# Mutating a nanobody against an Acidobacteriota anti-sigma factor antagonist

The starting design is a 119-residue nanobody (VHH) modelled against an anti-sigma factor antagonist from Acidobacteriota. All structures and binding outcomes here come from computation, and none from measurement.

Target sequence: MPPARGADSPFPRGSSISRGSDGAMEISLRQANGVHIVDVRGRLVIGASSDQLHQALTKLAESGARKIVLNLNDVAQIDSSGISAVVRHSISLGREGGVLRLVCGPGRVRDALTVTRLVEAIPTFETEAAALTGLA

Starting design: QLQLVESGGGLVQPGGSLRLSCEASGFTISGNPNYWYRQAPGKQRELVAFIVGEDETFYADSVKGRFTISRDNAKNTVYLQMNSLRPEDTAIYYCVTGDIRNSRVEFYWGKGTPVTVSS

Modelled complex:
Amino acid sequence: MPPARGADSPFPRGSSISRGSDGAMEISLRQANGVHIVDVRGRLVIGASSDQLHQALTKLAESGARKIVLNLNDVAQIDSSGISAVVRHSISLGREGGVLRLVCGPGRVRDALTVTRLVEAIPTFETEAAALTGLA
Amino acid sequence: QLQLVESGGGLVQPGGSLRLSCEASGFTISGNPNYWYRQAPGKQRELVAFIVGEDETFYADSVKGRFTISRDNAKNTVYLQMNSLRPEDTAIYYCVTGDIRNSRVEFYWGKGTPVTVSS
Repeated sequence: MPPARGADSPFPRGSSISRGSDGAMEISLRQANGVHIVDVRGRLVIGASSDQLHQALTKLAESGARKIVLNLNDVAQIDSSGISAVVRHSISLGREGGVLRLVCGPGRVRDALTVTRLVEAIPTFETEAAALTGLA
Repeated sequence: QLQLVESGGGLVQPGGSLRLSCEASGFTISGNPNYWYRQAPGKQRELVAFIVGEDETFYADSVKGRFTISRDNAKNTVYLQMNSLRPEDTAIYYCVTGDIRNSRVEFYWGKGTPVTVSS
């Protein structure tokens, strides 16, 4: 079966996987009931990985996505640039009437979001199921 | 040598205005969360406002509508515009920057600038 035939959606049903130029991060894109789910795996830090996340979220917003769940559970390491990319898109999406929700369970990444008080600005959940509740 | 230097504090009458500045040196504040905290005599330090990204701001309820945090990345400087000042705003105001590396957060604090609101 050829891919992407007979579908009107610009996004395939399955996930899309992108790799950063240094090979340290992967992004997978999913959809469920009008919600775009972005899974990030690896290192979300200054350079290619932060740029790649920025570009992916920008393209989603430009395509009309307004309900985005960003899953950071498989992110092993984050820095200020990675956090800045997440915060910037949460803000931008909110201004357009949308919402970005985070999935980030216990761990160092969650601790960084907590001590910087960013969990007060961005709705953050421990599981994907919790993040989708009341959204989809 | 990493430093945050606040300025712009002073004595002002109730209802007056002050603009605090916080210039960073030794590191870039761009892309980091930036905060203003204050501590009144005999009280615990409290968050006043923070700014992240280019324009996303958060304010404590006690200052919302009266205070505005802003940032000039080209000057590596954070501002706090304080309007309609009240005696209960009297405190030492601290500039704080968070820097996140390897999922660890380090906070850099200025030495503070005193603000007194009194007749």

Numbering runs sequentially along each chain and follows no antibody scheme. The binder's CDR3 supplies most of the interface. Its Ile100 and Ser103 form backbone hydrogen bonds with target Ser80 and Ile78, respectively, while its Val105 and Phe107 lie against the target helix carrying Val115 and Thr116. From CDR1, Tyr35 bonds to the backbone of target Thr116. From CDR2, Phe50, Val52 and Glu56 meet target Leu118, Val87 and Ile91.

Each round mutates the template, meaning the best design so far.

## Round 1: Pro33Ile

Binder Pro33, in CDR1, has no steady contact with the target. With isoleucine there, predicted binding is much stronger, and the variant becomes the template. Ile33 lightly touches target Ile83 and Leu118, and binder Val52 gains contact with target Ser84. These contacts seem modest for the gain, so releasing proline's backbone constraint may also matter.

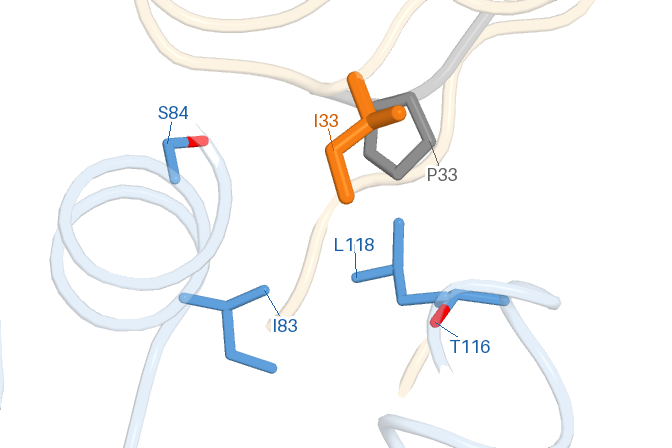
Pro33Ile near target Ile83, Thr116 and Leu118, with the old side chain gray, the new one orange and target residues blue. Here and below, any dashes link polar atoms that lie close in one sampled model; a bond that most other predictions lack is treated as absent in the text.

## Round 2: Gly53Gln and Glu54Asp

Neither Gly53 nor Glu54 in the binder's CDR2 holds a lasting contact. Mutating both is predicted to be tolerated, with no clear gain, so the template stays. Gln53 meets target Ser80 and hydrogen-bonds with Ser81 and Ser84, while Asp54 forms a salt bridge with target Arg88. Such polar bonds may only repay the cost of displacing water.

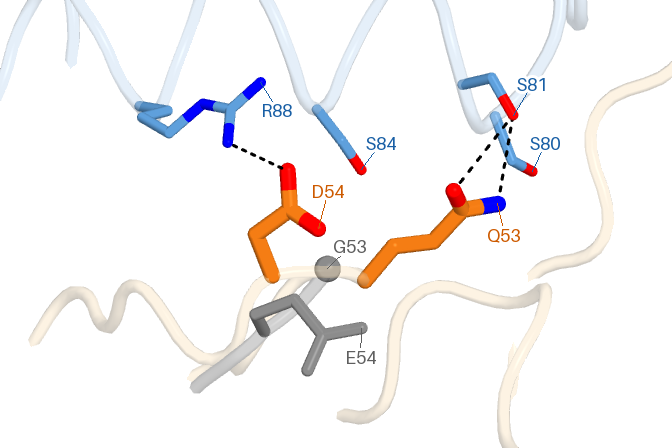
Gly53Gln and Glu54Asp beside target Ser80, Ser81, Ser84 and Arg88, with the old binder overlaid on the new pose.

## Round 3: Asn32Leu and Glu54Asp

In the template, CDR1 Asn32 only grazes target Ser80, and binder Glu54 has no steady partner. This pair is computed to be favorable and is carried forward. Leu32 and Asp54 just brush target Ser80 and Arg88, respectively. Elsewhere, binder Glu56 and Phe58 gain contact with target Val87, and Phe58 with Ile91, while binder Val52 and Asn102 lose contacts with target Ser84 and Arg108. A shift in seating may explain the gain, which neither mutation can claim alone.

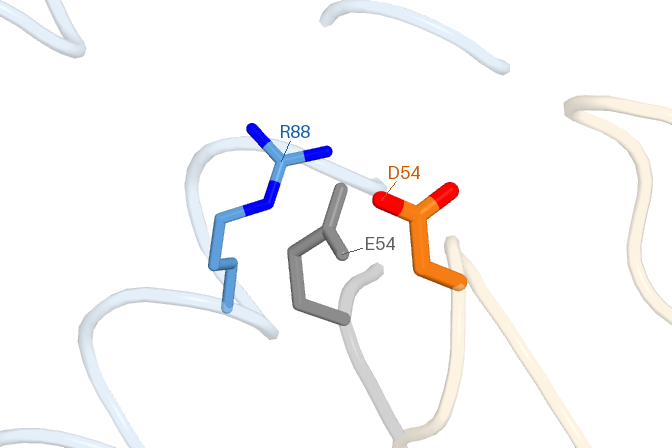
Glu54Asp beside target Arg88.

## Round 4: Glu56Leu and Phe58Asn

In CDR2, Glu56 lies against target Val87, Arg88 and Ile91, and Phe58 against target Val87, Ile91 and Ala121. Replacing them is predicted to stabilize the complex, giving a new template. Leu56 spans target Val87, Ile91, Ala121 and Ile122, while Asn58 skims target Glu120. Leucine probably suits this hydrophobic patch better than a carboxylate, although the mutations are not separated. Binder Gly31, Ile33 and Phe50 also gain contacts, and binder Tyr37 loses a hydrogen bond to target Arg117.

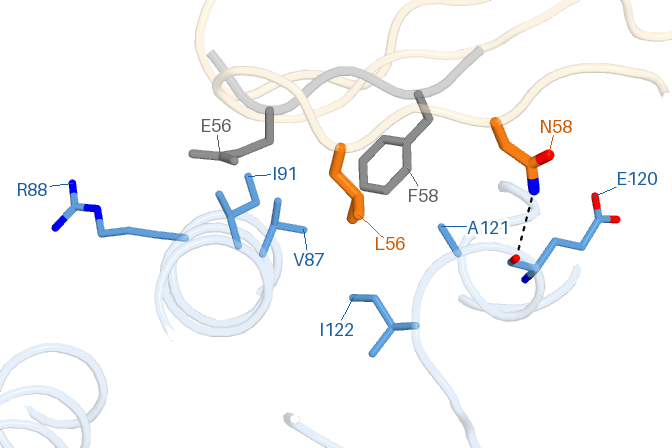
Glu56Leu and Phe58Asn among target Val87, Ile91, Glu120, Ala121 and Ile122.

## Round 5: Asp54Lys and Ser103Arg

Binder Asp54 now grazes target Ile91. Binder Ser103 bonds to the backbone of target Ile78 through both its backbone and its hydroxyl, and rests against target Arg108. The mutations are predicted to be severely damaging and are dropped. The variant cannot be placed reliably, so its contacts are unknown. Arginine removes the hydroxyl and could repel target Arg108, and the lysine may be unwelcome near target Arg88 and Arg95.

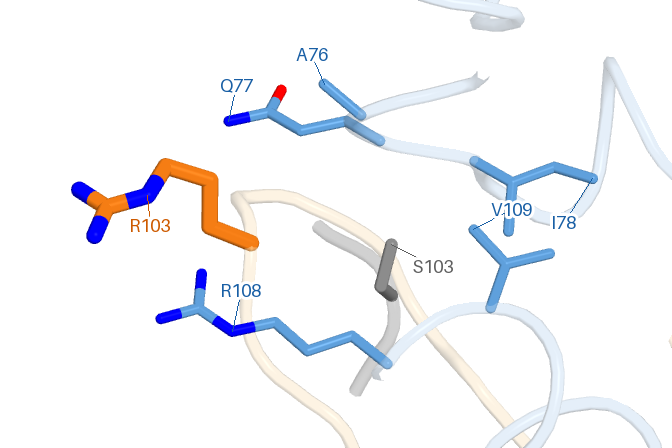
Ser103Arg overlaid on the template's pose, near target Gln77, Ile78 and Arg108.

## Round 6: Leu56Asp and Ser103Gly

Binder Leu56 covers the hydrophobic patch around target Val87, and binder Ser103 holds target Ile78. Predicted binding is far weaker after both change, and the template stands. No dependable pose emerges. Aspartate would put a charge on a nonpolar surface, while glycine would lose the hydroxyl bond and loosen CDR3. Either could be responsible.

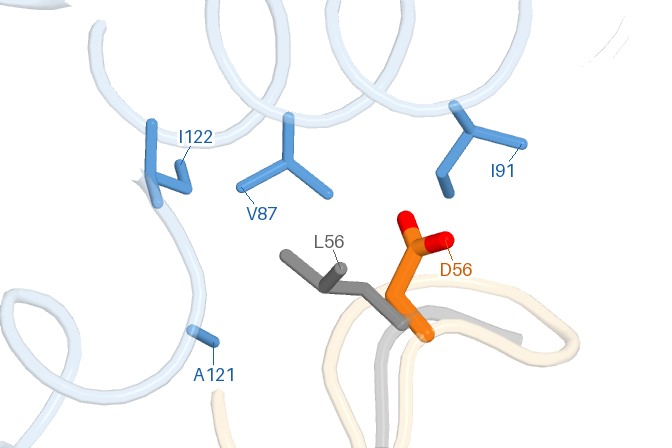
Leu56Asp overlaid on the template's pose, among target Val87, Ile91, Ala121 and Ile122.

## Round 7: Gly53Phe

Binder Gly53 makes only glancing contact with target Val87. Phenylalanine is computed to be unfavorable and is not kept. The ring settles against target Ser84, but binder Gly31 loses its backbone bond to that serine, and binder Phe107 leaves target Val115. Since glutamine is tolerated here in round 2, the trouble may be the ring's rigid bulk more than the loss of glycine.

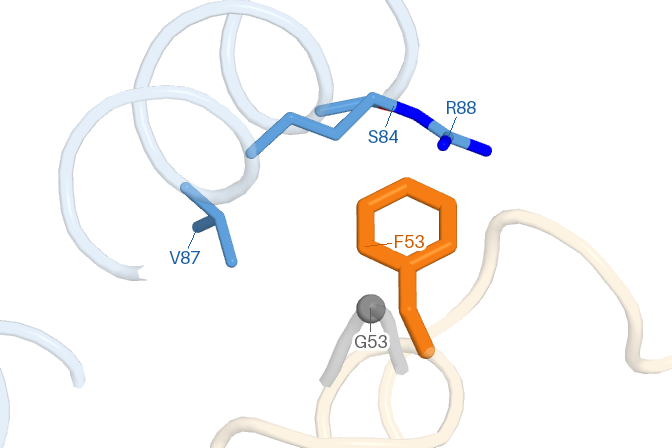
Gly53Phe near target Ser84, Val87 and Arg88.

## Round 8: Ile33Leu and Val52Thr

Binder Ile33 contacts target Thr116 and Leu118, and binder Val52 contacts target Val87 and Leu118. These mutations are predicted to destabilize the complex greatly, so the template is unchanged. Neither new residue keeps a steady contact, and the links from binder Gly31 and Asp55 to target Ser84 and Arg95 disappear. The surface around target Leu118 seems sensitive to shape, polarity or both: leucine moves a branch point, and threonine swaps a methyl for a hydroxyl.

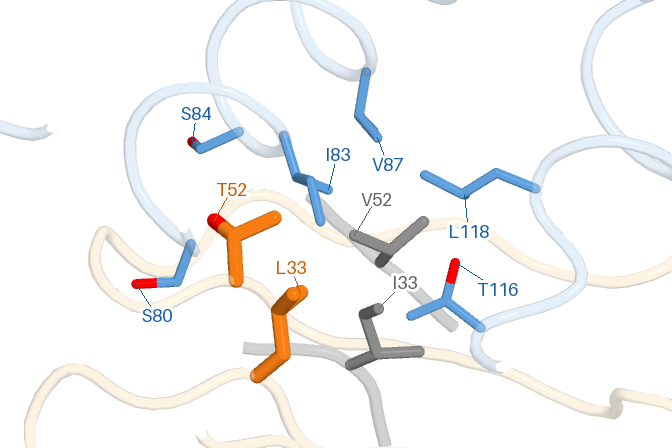
Ile33Leu and Val52Thr near target Ile83, Val87, Thr116 and Leu118.

## Round 9: Asp55Gln and Asn102Leu

CDR2 Asp55 forms a salt bridge with target Arg95, while CDR3 Asn102 skims the target loop from Gln77 to Asp79. Predicted binding is weaker, and the pair is set aside. Gln55 keeps a hydrogen bond to target Arg95, and Leu102 only brushes target Gln77, Ile78 and Arg108. Losing the charge pair without adding firm packing is a plausible cause.

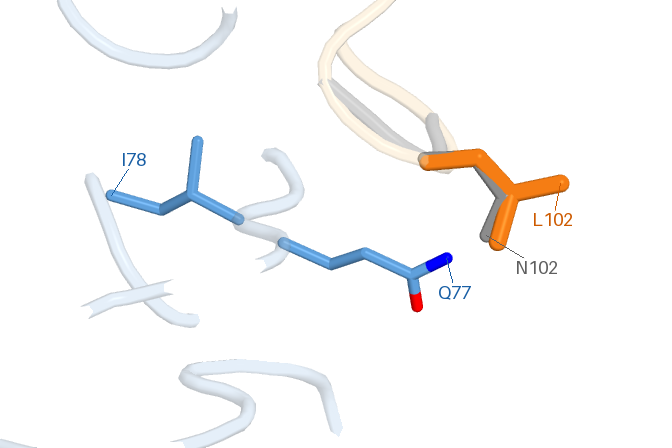
Asn102Leu beside target Gln77 and Ile78.

## Round 10: Arg101Lys and Val105Ile

In CDR3, Arg101 lightly touches target Ile78 and Asp79, and Val105 nestles against target Ala112, Val115 and Thr116. The pair is computed to be highly unfavorable and is dropped. Lys101 keeps the same light contacts, but Ile105 loses target Ala112, and binder Val52 loses target Leu118. The larger isoleucine may fit poorly against the helix, though a cost from the lysine cannot be excluded.

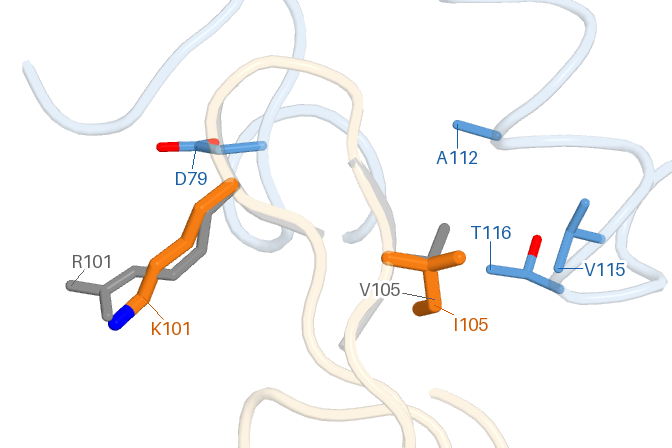
Arg101Lys and Val105Ile with target Asp79, Ala112, Val115 and Thr116.

## Round 11: Gly31Ser

Gly31 in CDR1 hydrogen-bonds to target Ser84 through its backbone. Serine leaves predicted binding about the same, and the template keeps glycine. Ser31 makes the same bond, which presumably depends little on the side chain.

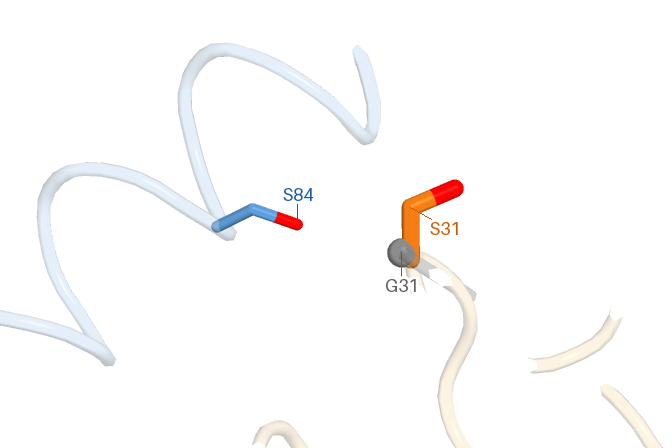
Gly31Ser beside target Ser84.

## Round 12: Asp54Glu and Leu56Met

Binder Asp54 grazes target Ile91, and binder Leu56 covers target Val87, Ile91, Ala121 and Ile122. Together the mutations are predicted to be advantageous, and both enter the template. Glu54 forms a salt bridge with target Arg95, while Met56 retains leucine's partners. Glutamate has no steady partner here in the early templates, so its reach probably helps only in the present setting. Flexible methionine may also fit the patch more closely.

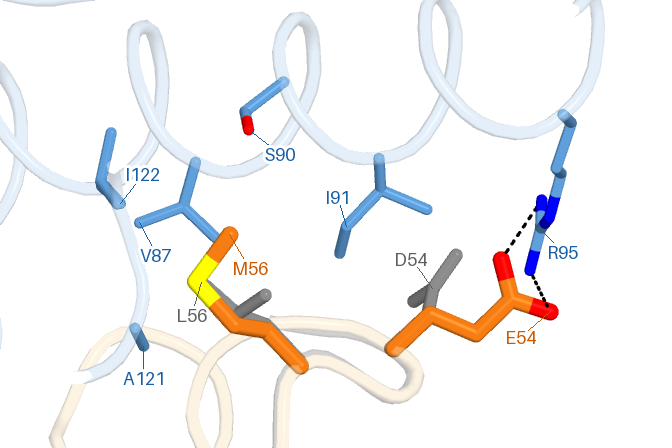
Asp54Glu and Leu56Met with target Val87, Ile91, Arg95, Ala121 and Ile122.

## Round 13: Asn102Gly

In this template, binder Asn102 rests against and hydrogen-bonds to target Gln77, and its backbone bonds to target Arg108. Glycine alone is predicted to be very damaging and is not adopted. With no reliable pose, there are no new contacts to inspect. Removing the side chain likely costs the bond to target Gln77 and makes CDR3 more flexible.

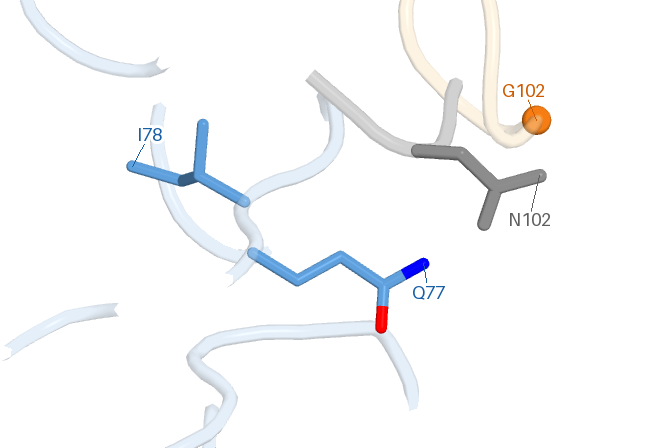
Asn102Gly overlaid on the template's pose, beside target Gln77 and Ile78.

## Round 14: Phe50Tyr and Met56Phe

Binder Phe50 lies against target Arg117 and Ala121, and binder Met56 occupies the hydrophobic patch. Predicted binding becomes much weaker, so the template stands. Tyr50 bonds to the backbone of target Arg117 and trades target Ala121 for Leu118, while Phe56 keeps methionine's partners. However, binder Val52, Glu54 and Asn58 lose their links to target Leu118, Arg95 and Glu120. The added bulk may displace CDR2, costing more than the new bond returns.

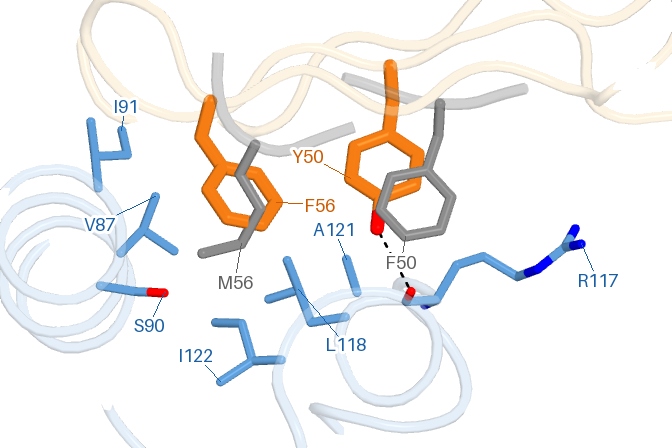
Phe50Tyr and Met56Phe among target Val87, Ile91, Arg117, Leu118 and Ala121.

## Round 15: Ile100Asn and Ser103Val

Binder Ile100 sits among target Ile78, Asp79, Ile83 and Thr116 and bonds to Ser80, while binder Ser103 holds target Ile78. The pair is computed to be strongly unfavorable and is discarded. Its placement is uncertain. Asparagine would bring polarity to a largely hydrophobic site, and valine cannot make serine's side-chain bond, so both may contribute.

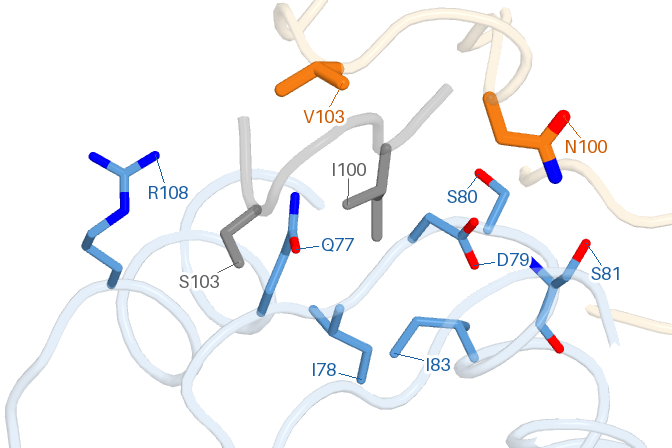
Ile100Asn and Ser103Val overlaid on the template's pose, near target Ile78, Ser80, Ile83 and Arg108.

## Round 16: Gly31Asn and Ile100Leu

Binder Gly31 bonds to target Ser84, and binder Ile100 bridges target Ile78, Ile83 and Thr116. Changing both is predicted to destabilize the complex severely, and neither is kept. Again no trustworthy pose results. Leucine's different branching might fit poorly, or asparagine might disturb CDR1; this round alone cannot say which.

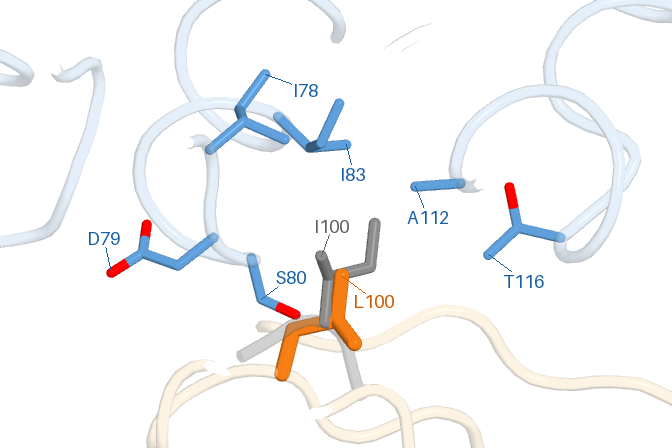
Ile100Leu overlaid on the template's pose, among target Ile78, Asp79, Ile83 and Thr116.

## Round 17: Gly31Asn

Binder Gly31, with its backbone bond to target Ser84, now changes alone. Asparagine is predicted to be tolerated, without clear benefit, and the template stays. Asn31 lies against target Ser84 and hydrogen-bonds to it. This points to Ile100Leu as the likely source of the loss in round 16.

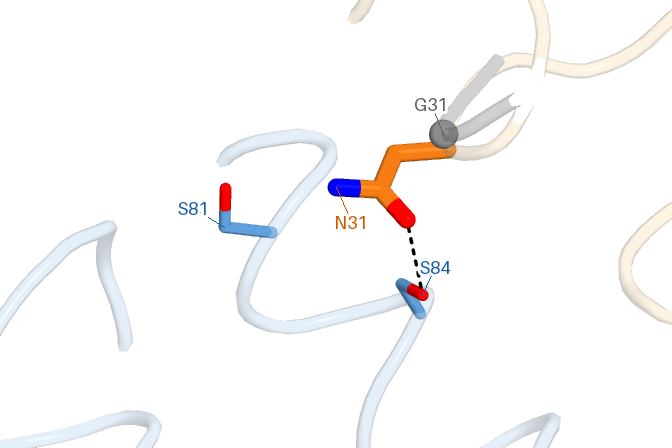
Gly31Asn beside target Ser81 and Ser84.

## The best design

The round 12 template ranks highest, with predicted binding far stronger than the start's and a confidently modelled interface. It carries Asn32Leu, Pro33Ile, Glu56Met and Phe58Asn, with position 54 back at glutamate.

Final design: QLQLVESGGGLVQPGGSLRLSCEASGFTISGLINYWYRQAPGKQRELVAFIVGEDMTNYADSVKGRFTISRDNAKNTVYLQMNSLRPEDTAIYYCVTGDIRNSRVEFYWGKGTPVTVSS

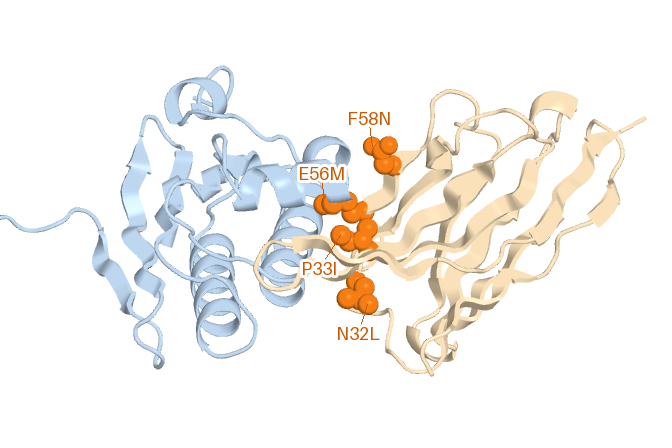
The final complex, with the target pale blue, the binder pale orange and side chains that differ from the start as orange spheres.

## What this target wants from a binder

In CDR3, the predictions favor Ile100, Asn102 and Ser103 along the target stretch from Gln77 to Ser80, combining a branched hydrophobic anchor with backbone and side-chain hydrogen bonds. Compact Val105, with Phe107 and CDR1 Tyr35, covers the target helix from Ala112 to Thr116.

They also favor nonpolar, beta-branched Ile33 and Val52 around target Leu118, and methionine or leucine at binder position 56 against target Val87, Ile91, Ala121 and Ile122. Acidic residues at binder positions 54 and 55 suit target Arg95. Binder position 31 accepts glycine, serine or asparagine.

The predictions disfavor phenylalanine at binder position 53, glycine at 102 and, by inference, leucine at 100. Paired mutations further suggest avoiding charge at 56, extra aromatic bulk at 50 and 56, and replacement of Ser103. At the closely fitted positions, even a chemically similar side chain may sharply weaken predicted binding.